The site addressed on the bacterial phosphohistidine phosphatase SixA poses a problem of mixed chemistry. Arginines, histidines and acidic side chains lie among nonpolar proline, alanine and methionine residues, mostly in loops, and a binder has to compensate for the water it displaces from the polar groups. Every structure and outcome below is computed, and none has been confirmed by experiment.

Target sequence: MIYLVHHGQATDATVSAQRPLTTFGQRAVERLAGRLVEQGICPAEIWHSGKLRARQTGNVLLTRCNPDAQFVMVRGLQPADPSDIMADRLAGEQREIMLIGHMPNLPRLLRRLIGRIGDKHEIEFPPHGVVALESNDGGMTWREQWRCGNSD

Starting minibinder, 70 residues: LDFLFRYGNYLALSQAQKDEVVDALYEAFQRHGYTRREARLYLEDNMDDYGFNSADIQALIDDINRKFAQ

This is the structural model for those sequences.
Amino acid sequence: MIYLVHHGQATDATVSAQRPLTTFGQRAVERLAGRLVEQGICPAEIWHSGKLRARQTGNVLLTRCNPDAQFVMVRGLQPADPSDIMADRLAGEQREIMLIGHMPNLPRLLRRLIGRIGDKHEIEFPPHGVVALESNDGGMTWREQWRCGNSD
Amino acid sequence: LDFLFRYGNYLALSQAQKDEVVDALYEAFQRHGYTRREARLYLEDNMDDYGFNSADIQALIDDINRKFAQ
């Protein structure tokens, strides 16, 4: 299982140049983490883009879901990164990983992972939400198992 | 897109400056192979990084949409 996560709601740069999570965004990520804990989700690793809003989202998930998880910045999760970077890195992946990313990288990565690159239907990604992907072939192909929006 | 820090307030720019911002962004979106929707998602999720407010971002989205329609 891997989990694609859009960072929580962040401030604009006029409030703070680093764009931390809003109080609302922090609380929404806390609620999401609570749901994931209730499902027994315990990632071995949490990967983020390095942007503060992604790191803060990942830190809530780390603290709540598995404080012992490896929490690292990984190339391929920036908003404008090509989706092939992360898709290639996930090939053969069998560990449980949460990936904290941005738009439009996340919907492009999702489309790439589920094998719908040639499909003209645009893939929607839940804003500030989660898409869970499973593999039954050791990380070679991926299928969406469930998704959760921030309003749930 | 570090050049965007030079502008700070899109709606206050001259038309020539707006055209420069739009052209640079549109070229970047084309290099990445973004659809119009994906370009909009980028603008909505990330332009706050450069100090653009909601009105700036909406005006920029409208101008970028016009480039995609050409």
């Amino acid at each position: 299982m891997i989990y694609l996560v859009h960072h929580g709601q962040a401030t604009d740069a006029t409030v703070s140049a680093q764009r931390p999570l809003t109080t609302f965004g922090q609380r929404a990520v806390e609620r999401l983490a609570g749901r994931l804990v209730e499902q027994g989700i315990c990632p071995a690793e949490i990967w983020h883009s390095g942007k503060l809003r992604a790191r803060q989202t990942g830190n809530v998930l780390l603290t709540r879901c598995n404080p012992d998880a490896q929490f690292v910045m990984v190339r391929g999760l920036q908003p404008a990164d090509p989706s092939d970077i992360m898709a290639d890195r996930l090939a053969g992946e069998q560990r449980e990983i949460m990936l904290i990313g941005h738009m439009p990288n996340l919907p492009r990565l999702l489309r790439r992972l589920i094998g719908r690159i040639g499909d003209k239907h645009e893939i929607e990604f839940p804003p500030h939400g989660v898409v869970a992907l499973e593999s039954n072939d050791g990380g070679m192909t991926w299928r969406e198992q469930w998704r959760c929006g921030n309003s749930d | 897109l570090d050049f965007l820090f030079r502008y700070g307030n899109y709606l206050a720019l001259s038309q020539a400056q707006k055209d420069e911002v739009v052209d640079a962004l549109y070229e970047a979106f084309q290099r990445h192979g973004y659809t119009r929707r994906e370009a909009r998602l980028y603008l909505e999720d990330n332009m706050d990084d450069y100090g653009f407010n909601s009105a700036d971002i909406q005006a920029l989205i409208d101008d970028i949409n016009r480039k995609f329609a050409q």

Each candidate is built from, and compared with, the best design so far, called the reference. Replacements are always in the binder.

The first candidate carries D45Q in helix 3. Binder Asp45 hydrogen-bonds to target His6 and the Met103 backbone, rests against Met103, and bonds to Arg19 through its own backbone. Following D45Q, the complex is predicted to be far less stable. No reliable binding arrangement emerges, so the contacts cannot show why.

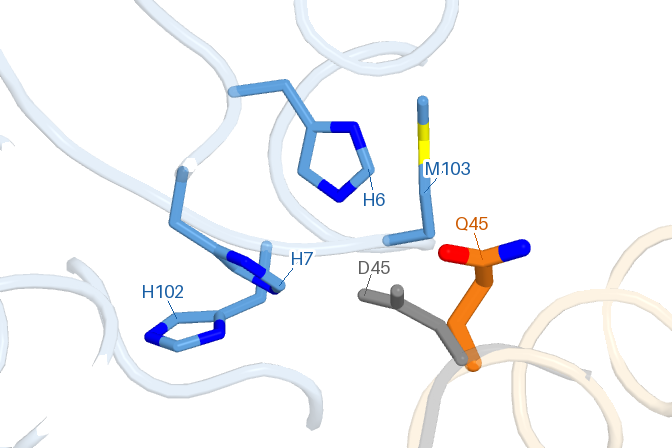
D45Q is shown with target His6, His7, His102 and Met103, with the old side chain gray, the new one orange and target residues blue. Only one of the repeated predictions is pictured each time, with dashes for its possible hydrogen bonds; the text follows the consensus of the predictions, so the two can differ.

Binder Glu38, also in helix 3, lies against target Pro104 and Arg108 and forms a salt bridge with the arginine. What is modeled here is E38Q, and it appears to impair binding severely. The binder has no dependable placement. Glutamine keeps the size of glutamate without its charge, which points to the salt bridge as the likely loss.

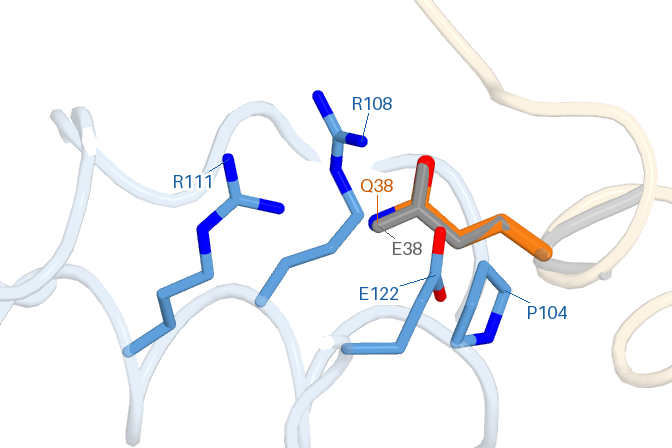
E38Q is shown with target Pro104, Arg108, Arg111 and Glu122.

The next candidate combines T35R and L41I. Binder Thr35, in a loop, contacts and hydrogen-bonds to target Glu122, while Leu41 in helix 3 only grazes target Met103, Pro104 and Pro107. The main point about this pair is that it greatly weakens the predicted interaction. Its contacts are uncertain. Losing the threonine hydrogen bond may matter, but neither replacement is tested alone.

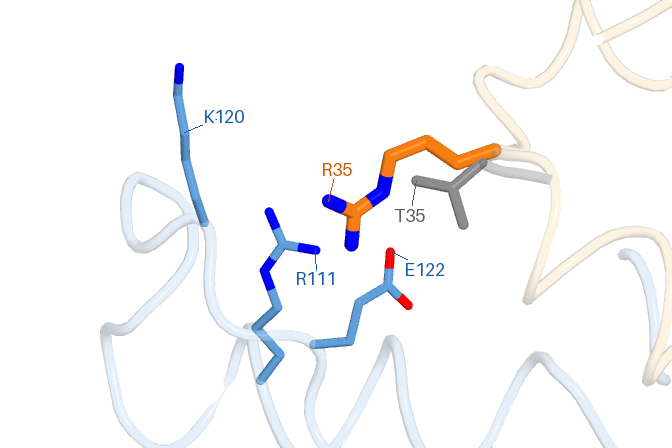
T35R is shown with target Arg111, Lys120 and Glu122.

E38Y puts an aromatic ring in place of the glutamate that pairs with target Arg108 beside Pro104. By the model's reckoning, this variant is a much weaker binder than the reference. It finds no convincing fit, plausibly because a neutral ring cannot replace the charge pairing.

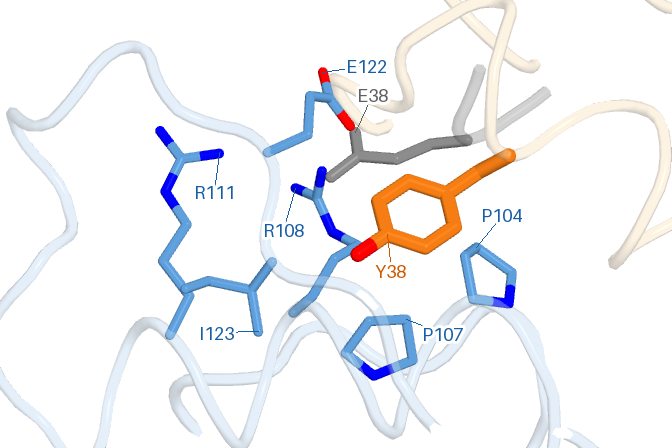
E38Y is shown with target Pro104, Pro107, Arg108 and Arg111.

Y42F removes the hydroxyl from a helix 3 tyrosine that rests on target Pro79 and Pro104. After Y42F, the binder is expected to bind about as before. Phenylalanine meets the same prolines, suggesting that the ring supplies the useful contact. The reference keeps Tyr42.

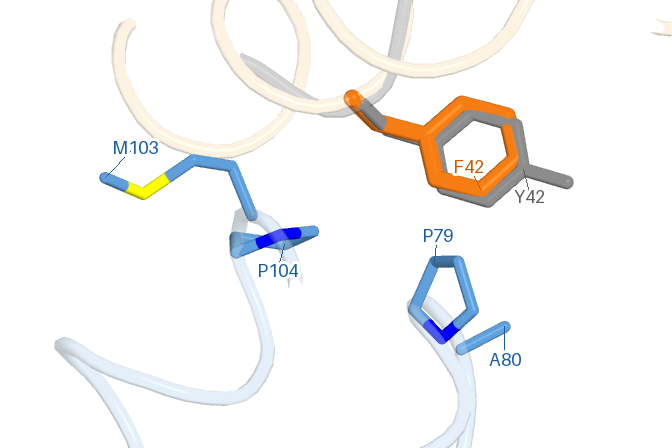
Y42F is shown with target Pro79, Ala80, Met103 and Pro104.

H32K and D48P are made together. Binder His32, in helix 2, touches target Ala80 and hydrogen-bonds to its backbone, while its own backbone bonds to target Arg108. Binder Asp48, in helix 3, contacts target Asp12, forms a salt bridge with Arg19 and shares a backbone hydrogen bond with Ala13. Under these replacements, predicted affinity moves upward, and both enter the reference.

Lys32 keeps both hydrogen bonds but loses the packing against Ala80, and Pro48 simply leans on Arg19. Proline may help by restricting the backbone, but the contacts do not explain the gain, and neither replacement can be credited alone.

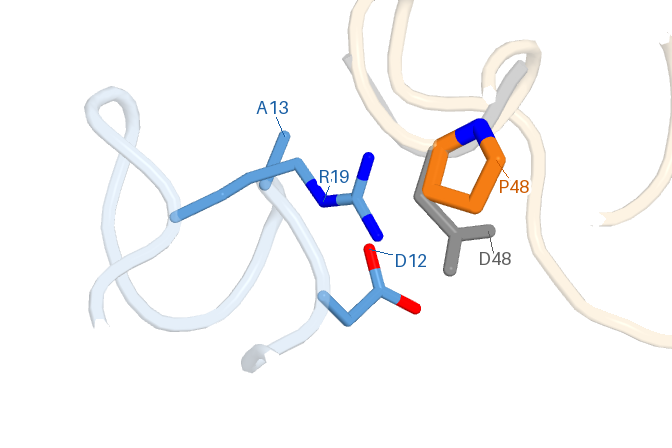
D48P is shown with target Asp12, Ala13 and Arg19.

D45S shortens binder Asp45, which now hydrogen-bonds to target His7 in addition to its contacts with His6, Arg19 and Met103. Following D45S, the modeled complex is far less stable. No trustworthy arrangement is found, and serine may be too small to span these partners.

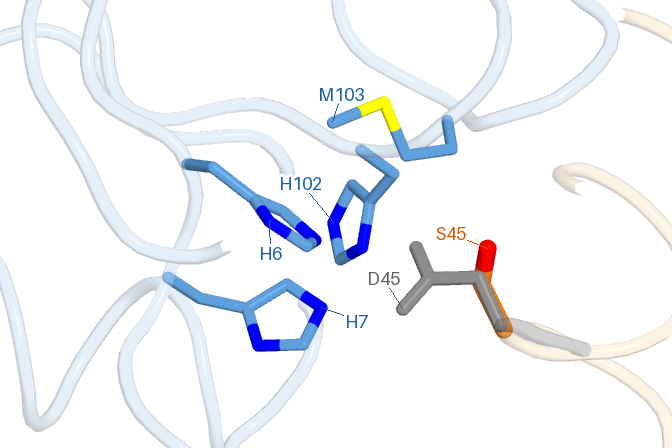
D45S is shown with target His6, His7, His102 and Met103.

The next replacement modeled is D45Y, which exchanges the same histidine-bonded aspartate for a large aromatic residue. It appears to enhance predicted binding and is carried forward. Tyr45 lies against target His6 and Met103 and keeps the backbone bond to Arg19. The aspartate's side-chain hydrogen bonds disappear, as does one between binder Asn46 and target Arg53. Tyrosine may repay these losses by filling the site in a way that glutamine and serine cannot.

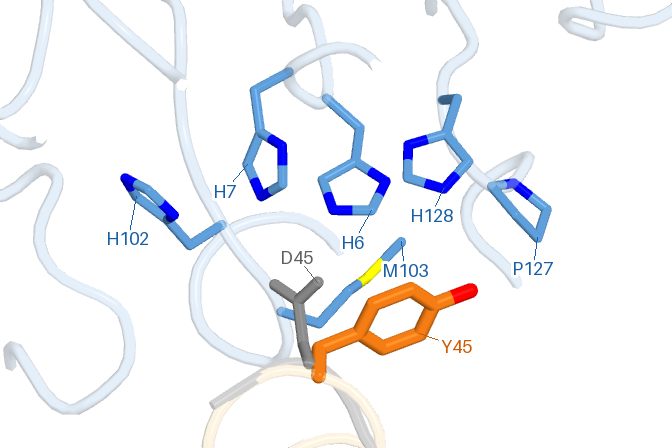
D45Y is shown with target His6, His7, Met103, Pro127 and His128.

Y34F alters a binder loop residue that sits against target Pro104 and Arg108. The point to note is that it leaves the predicted interaction essentially unchanged. Phe34 keeps both contacts and adds target Ala80, while binder Lys32, Leu41 and Asn46 gain contacts with target Ala80, Pro104 and Arg53, respectively. The hydroxyl seems dispensable, and the added contacts bring no evident benefit. Tyr34 stays.

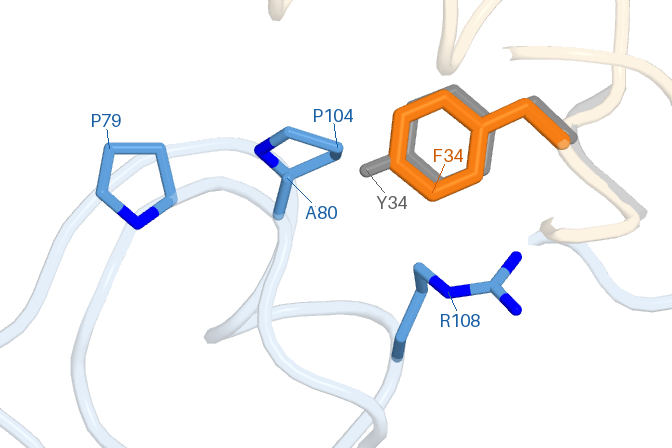
Y34F is shown with target Pro79, Ala80, Pro104 and Arg108.

E38V places a short, branched side chain where binder Glu38 touches target Pro104 and now forms salt bridges with both Arg108 and Arg111. By the model's estimate, this variant binds far more weakly than the reference. Its position on the target is unresolved, probably because valine offers neither arginine a countercharge.

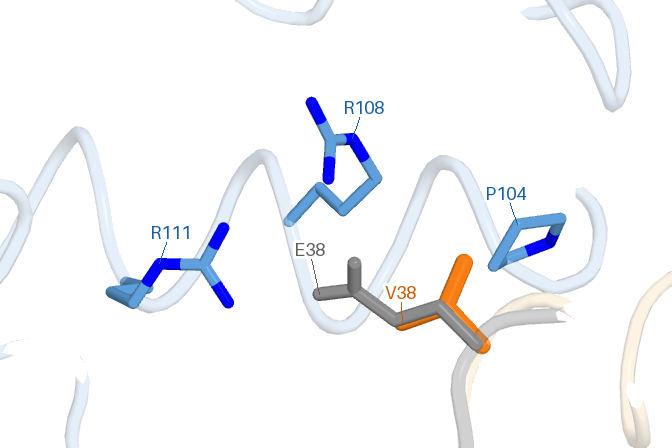
E38V is shown with target Pro104, Arg108 and Arg111.

E38Q is then made in the current reference, exchanging the carboxylate between those arginines for an amide. After E38Q, the binder is expected to bind much more loosely, again with no settled placement. Amide, aromatic and aliphatic residues all fare poorly here, which supports a need for negative charge.

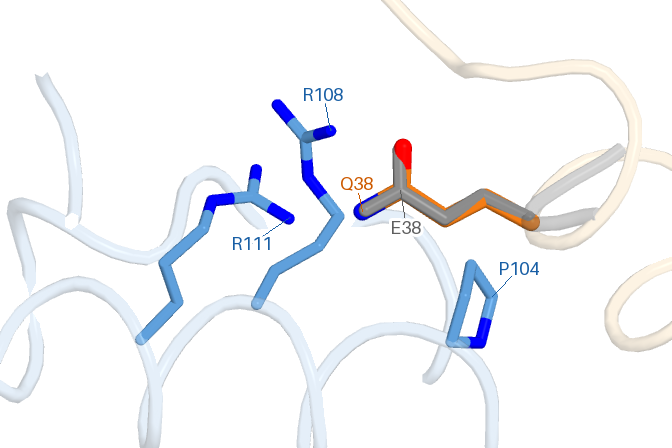
E38Q is shown with target Pro104, Arg108 and Arg111.

Y45F removes the hydroxyl from the binder tyrosine that meets target His6 and Met103. Following Y45F, the complex is computed to be far less stable and has no reliable geometry. A ring alone therefore seems insufficient. The hydroxyl may suit the polar surroundings of the target histidines, although no hydrogen bond from it is seen in the reference.

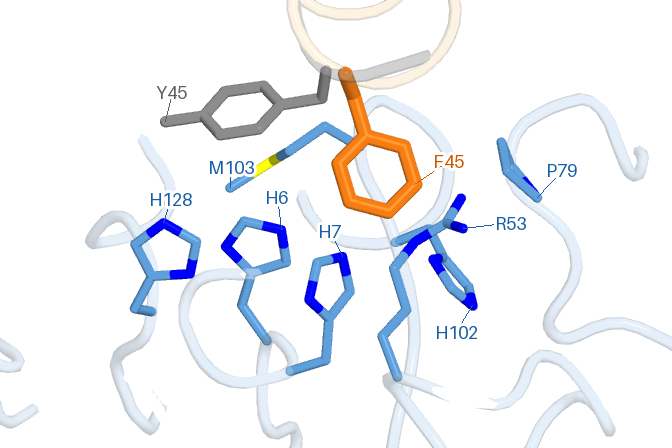
Y45F is shown with target His6, His7, Arg53, His102 and Met103.

Binder Asp49, in helix 3, forms salt bridges with target Arg19 and Arg53. What is modeled in this case is D49F, and it appears to impair binding sharply. The binder cannot be placed with assurance. The likely cause is a bulky, uncharged ring where the arginines previously had an acidic partner.

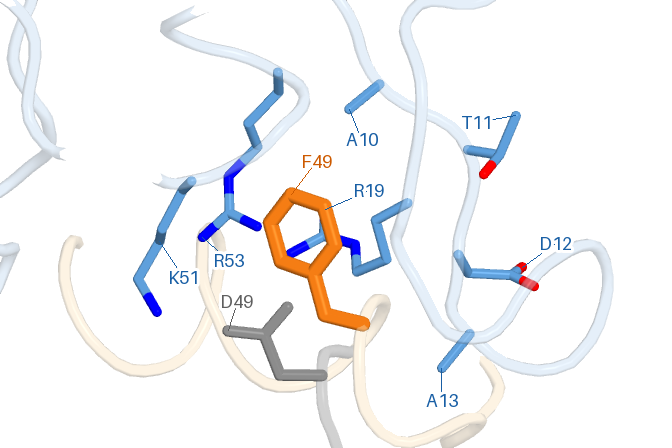
D49F is shown with target Asp12, Arg19, Lys51 and Arg53.

Y42L and N46S change helix 3 together. Binder Tyr42 covers target Pro79, Ala80 and Pro104, while Asn46 touches target Pro79 and hydrogen-bonds to the Met103 backbone. The essential result is that the pair greatly weakens the predicted interaction.

Leu42 retains the tyrosine's partners, but Ser46 scarcely reaches Pro79 and Met103 and lacks the hydrogen bond. Binder Leu41 also gains contact with target Pro104, and binder Pro48 loses a contact with target Asp12. The missing hydrogen bond is a plausible cause, though its effect cannot be separated from loss of the ring.

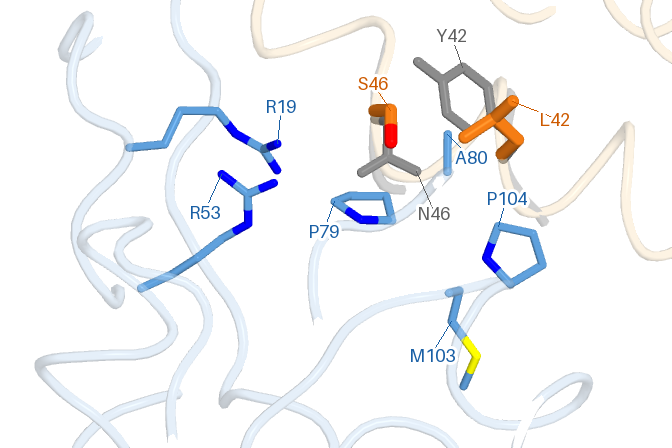
Y42L and N46S are shown with target Pro79, Ala80, Met103 and Pro104.

A28F enlarges a helix 2 alanine that has no consistent contact with the target. By the model's reckoning, this variant is a stronger binder than the reference, which it replaces. Phe28 reaches target Ala80, and binder Leu41 settles against target Pro104. The gain probably comes from burying more nonpolar surface.

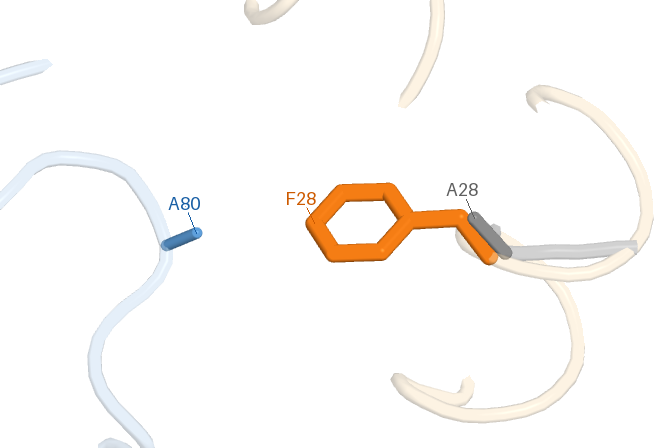
A28F is shown with target Ala80.

D49E and G51I are combined in one candidate. Binder Asp49 now pairs with target Arg19, Lys51 and Arg53, and Gly51, in the following loop, only brushes target Ala13. After these replacements, the binder is expected to bind far more loosely. No clear arrangement remains. The longer acid may misplace its charge, or isoleucine may strain a loop suited to glycine, and this candidate cannot distinguish the two.

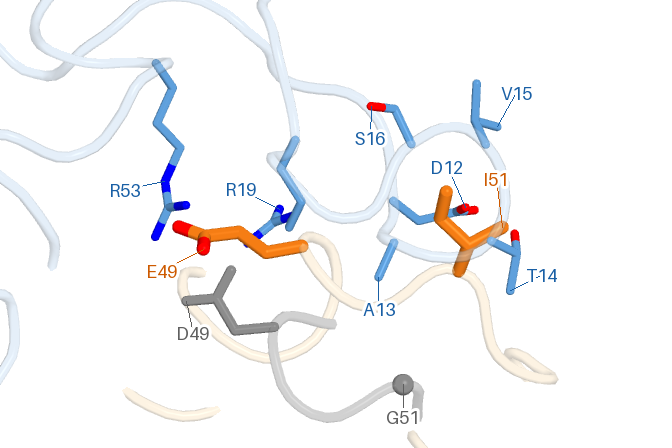
D49E and G51I are shown with target Asp12, Ala13, Arg19 and Arg53.

The best design carries A28F, H32K, D45Y and D48P, and is predicted to bind far better than the start, with a confidently modeled interface.

Final sequence: LDFLFRYGNYLALSQAQKDEVVDALYEFFQRKGYTRREARLYLEYNMPDYGFNSADIQALIDDINRKFAQ

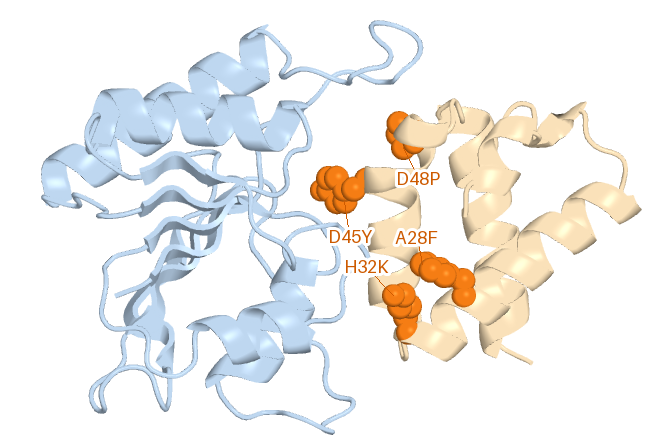
The whole final complex is shown with the target pale blue, the binder pale orange and side chains that differ from the start as orange spheres.

The predictions favor a binder whose helix 3 presents acids to the target's basic clusters: Glu38 to target Arg108 and Arg111, and Asp49 to target Arg19, Lys51 and Arg53. Between them, binder position 45 does best as tyrosine against target His6 and Met103, with aspartate second. Aromatic rings at binder positions 28, 34 and 42 suit the target's Pro79, Ala80 and Pro104 patch, and either tyrosine or phenylalanine serves at 34 and 42.

Lys32 and Pro48 are favored as a pair, and the case for keeping binder Thr35, Leu41, Asn46 and Gly51 likewise rests on paired replacements. The predictions argue against uncharged residues at 38, phenylalanine at 49, and glutamine, serine or phenylalanine at 45.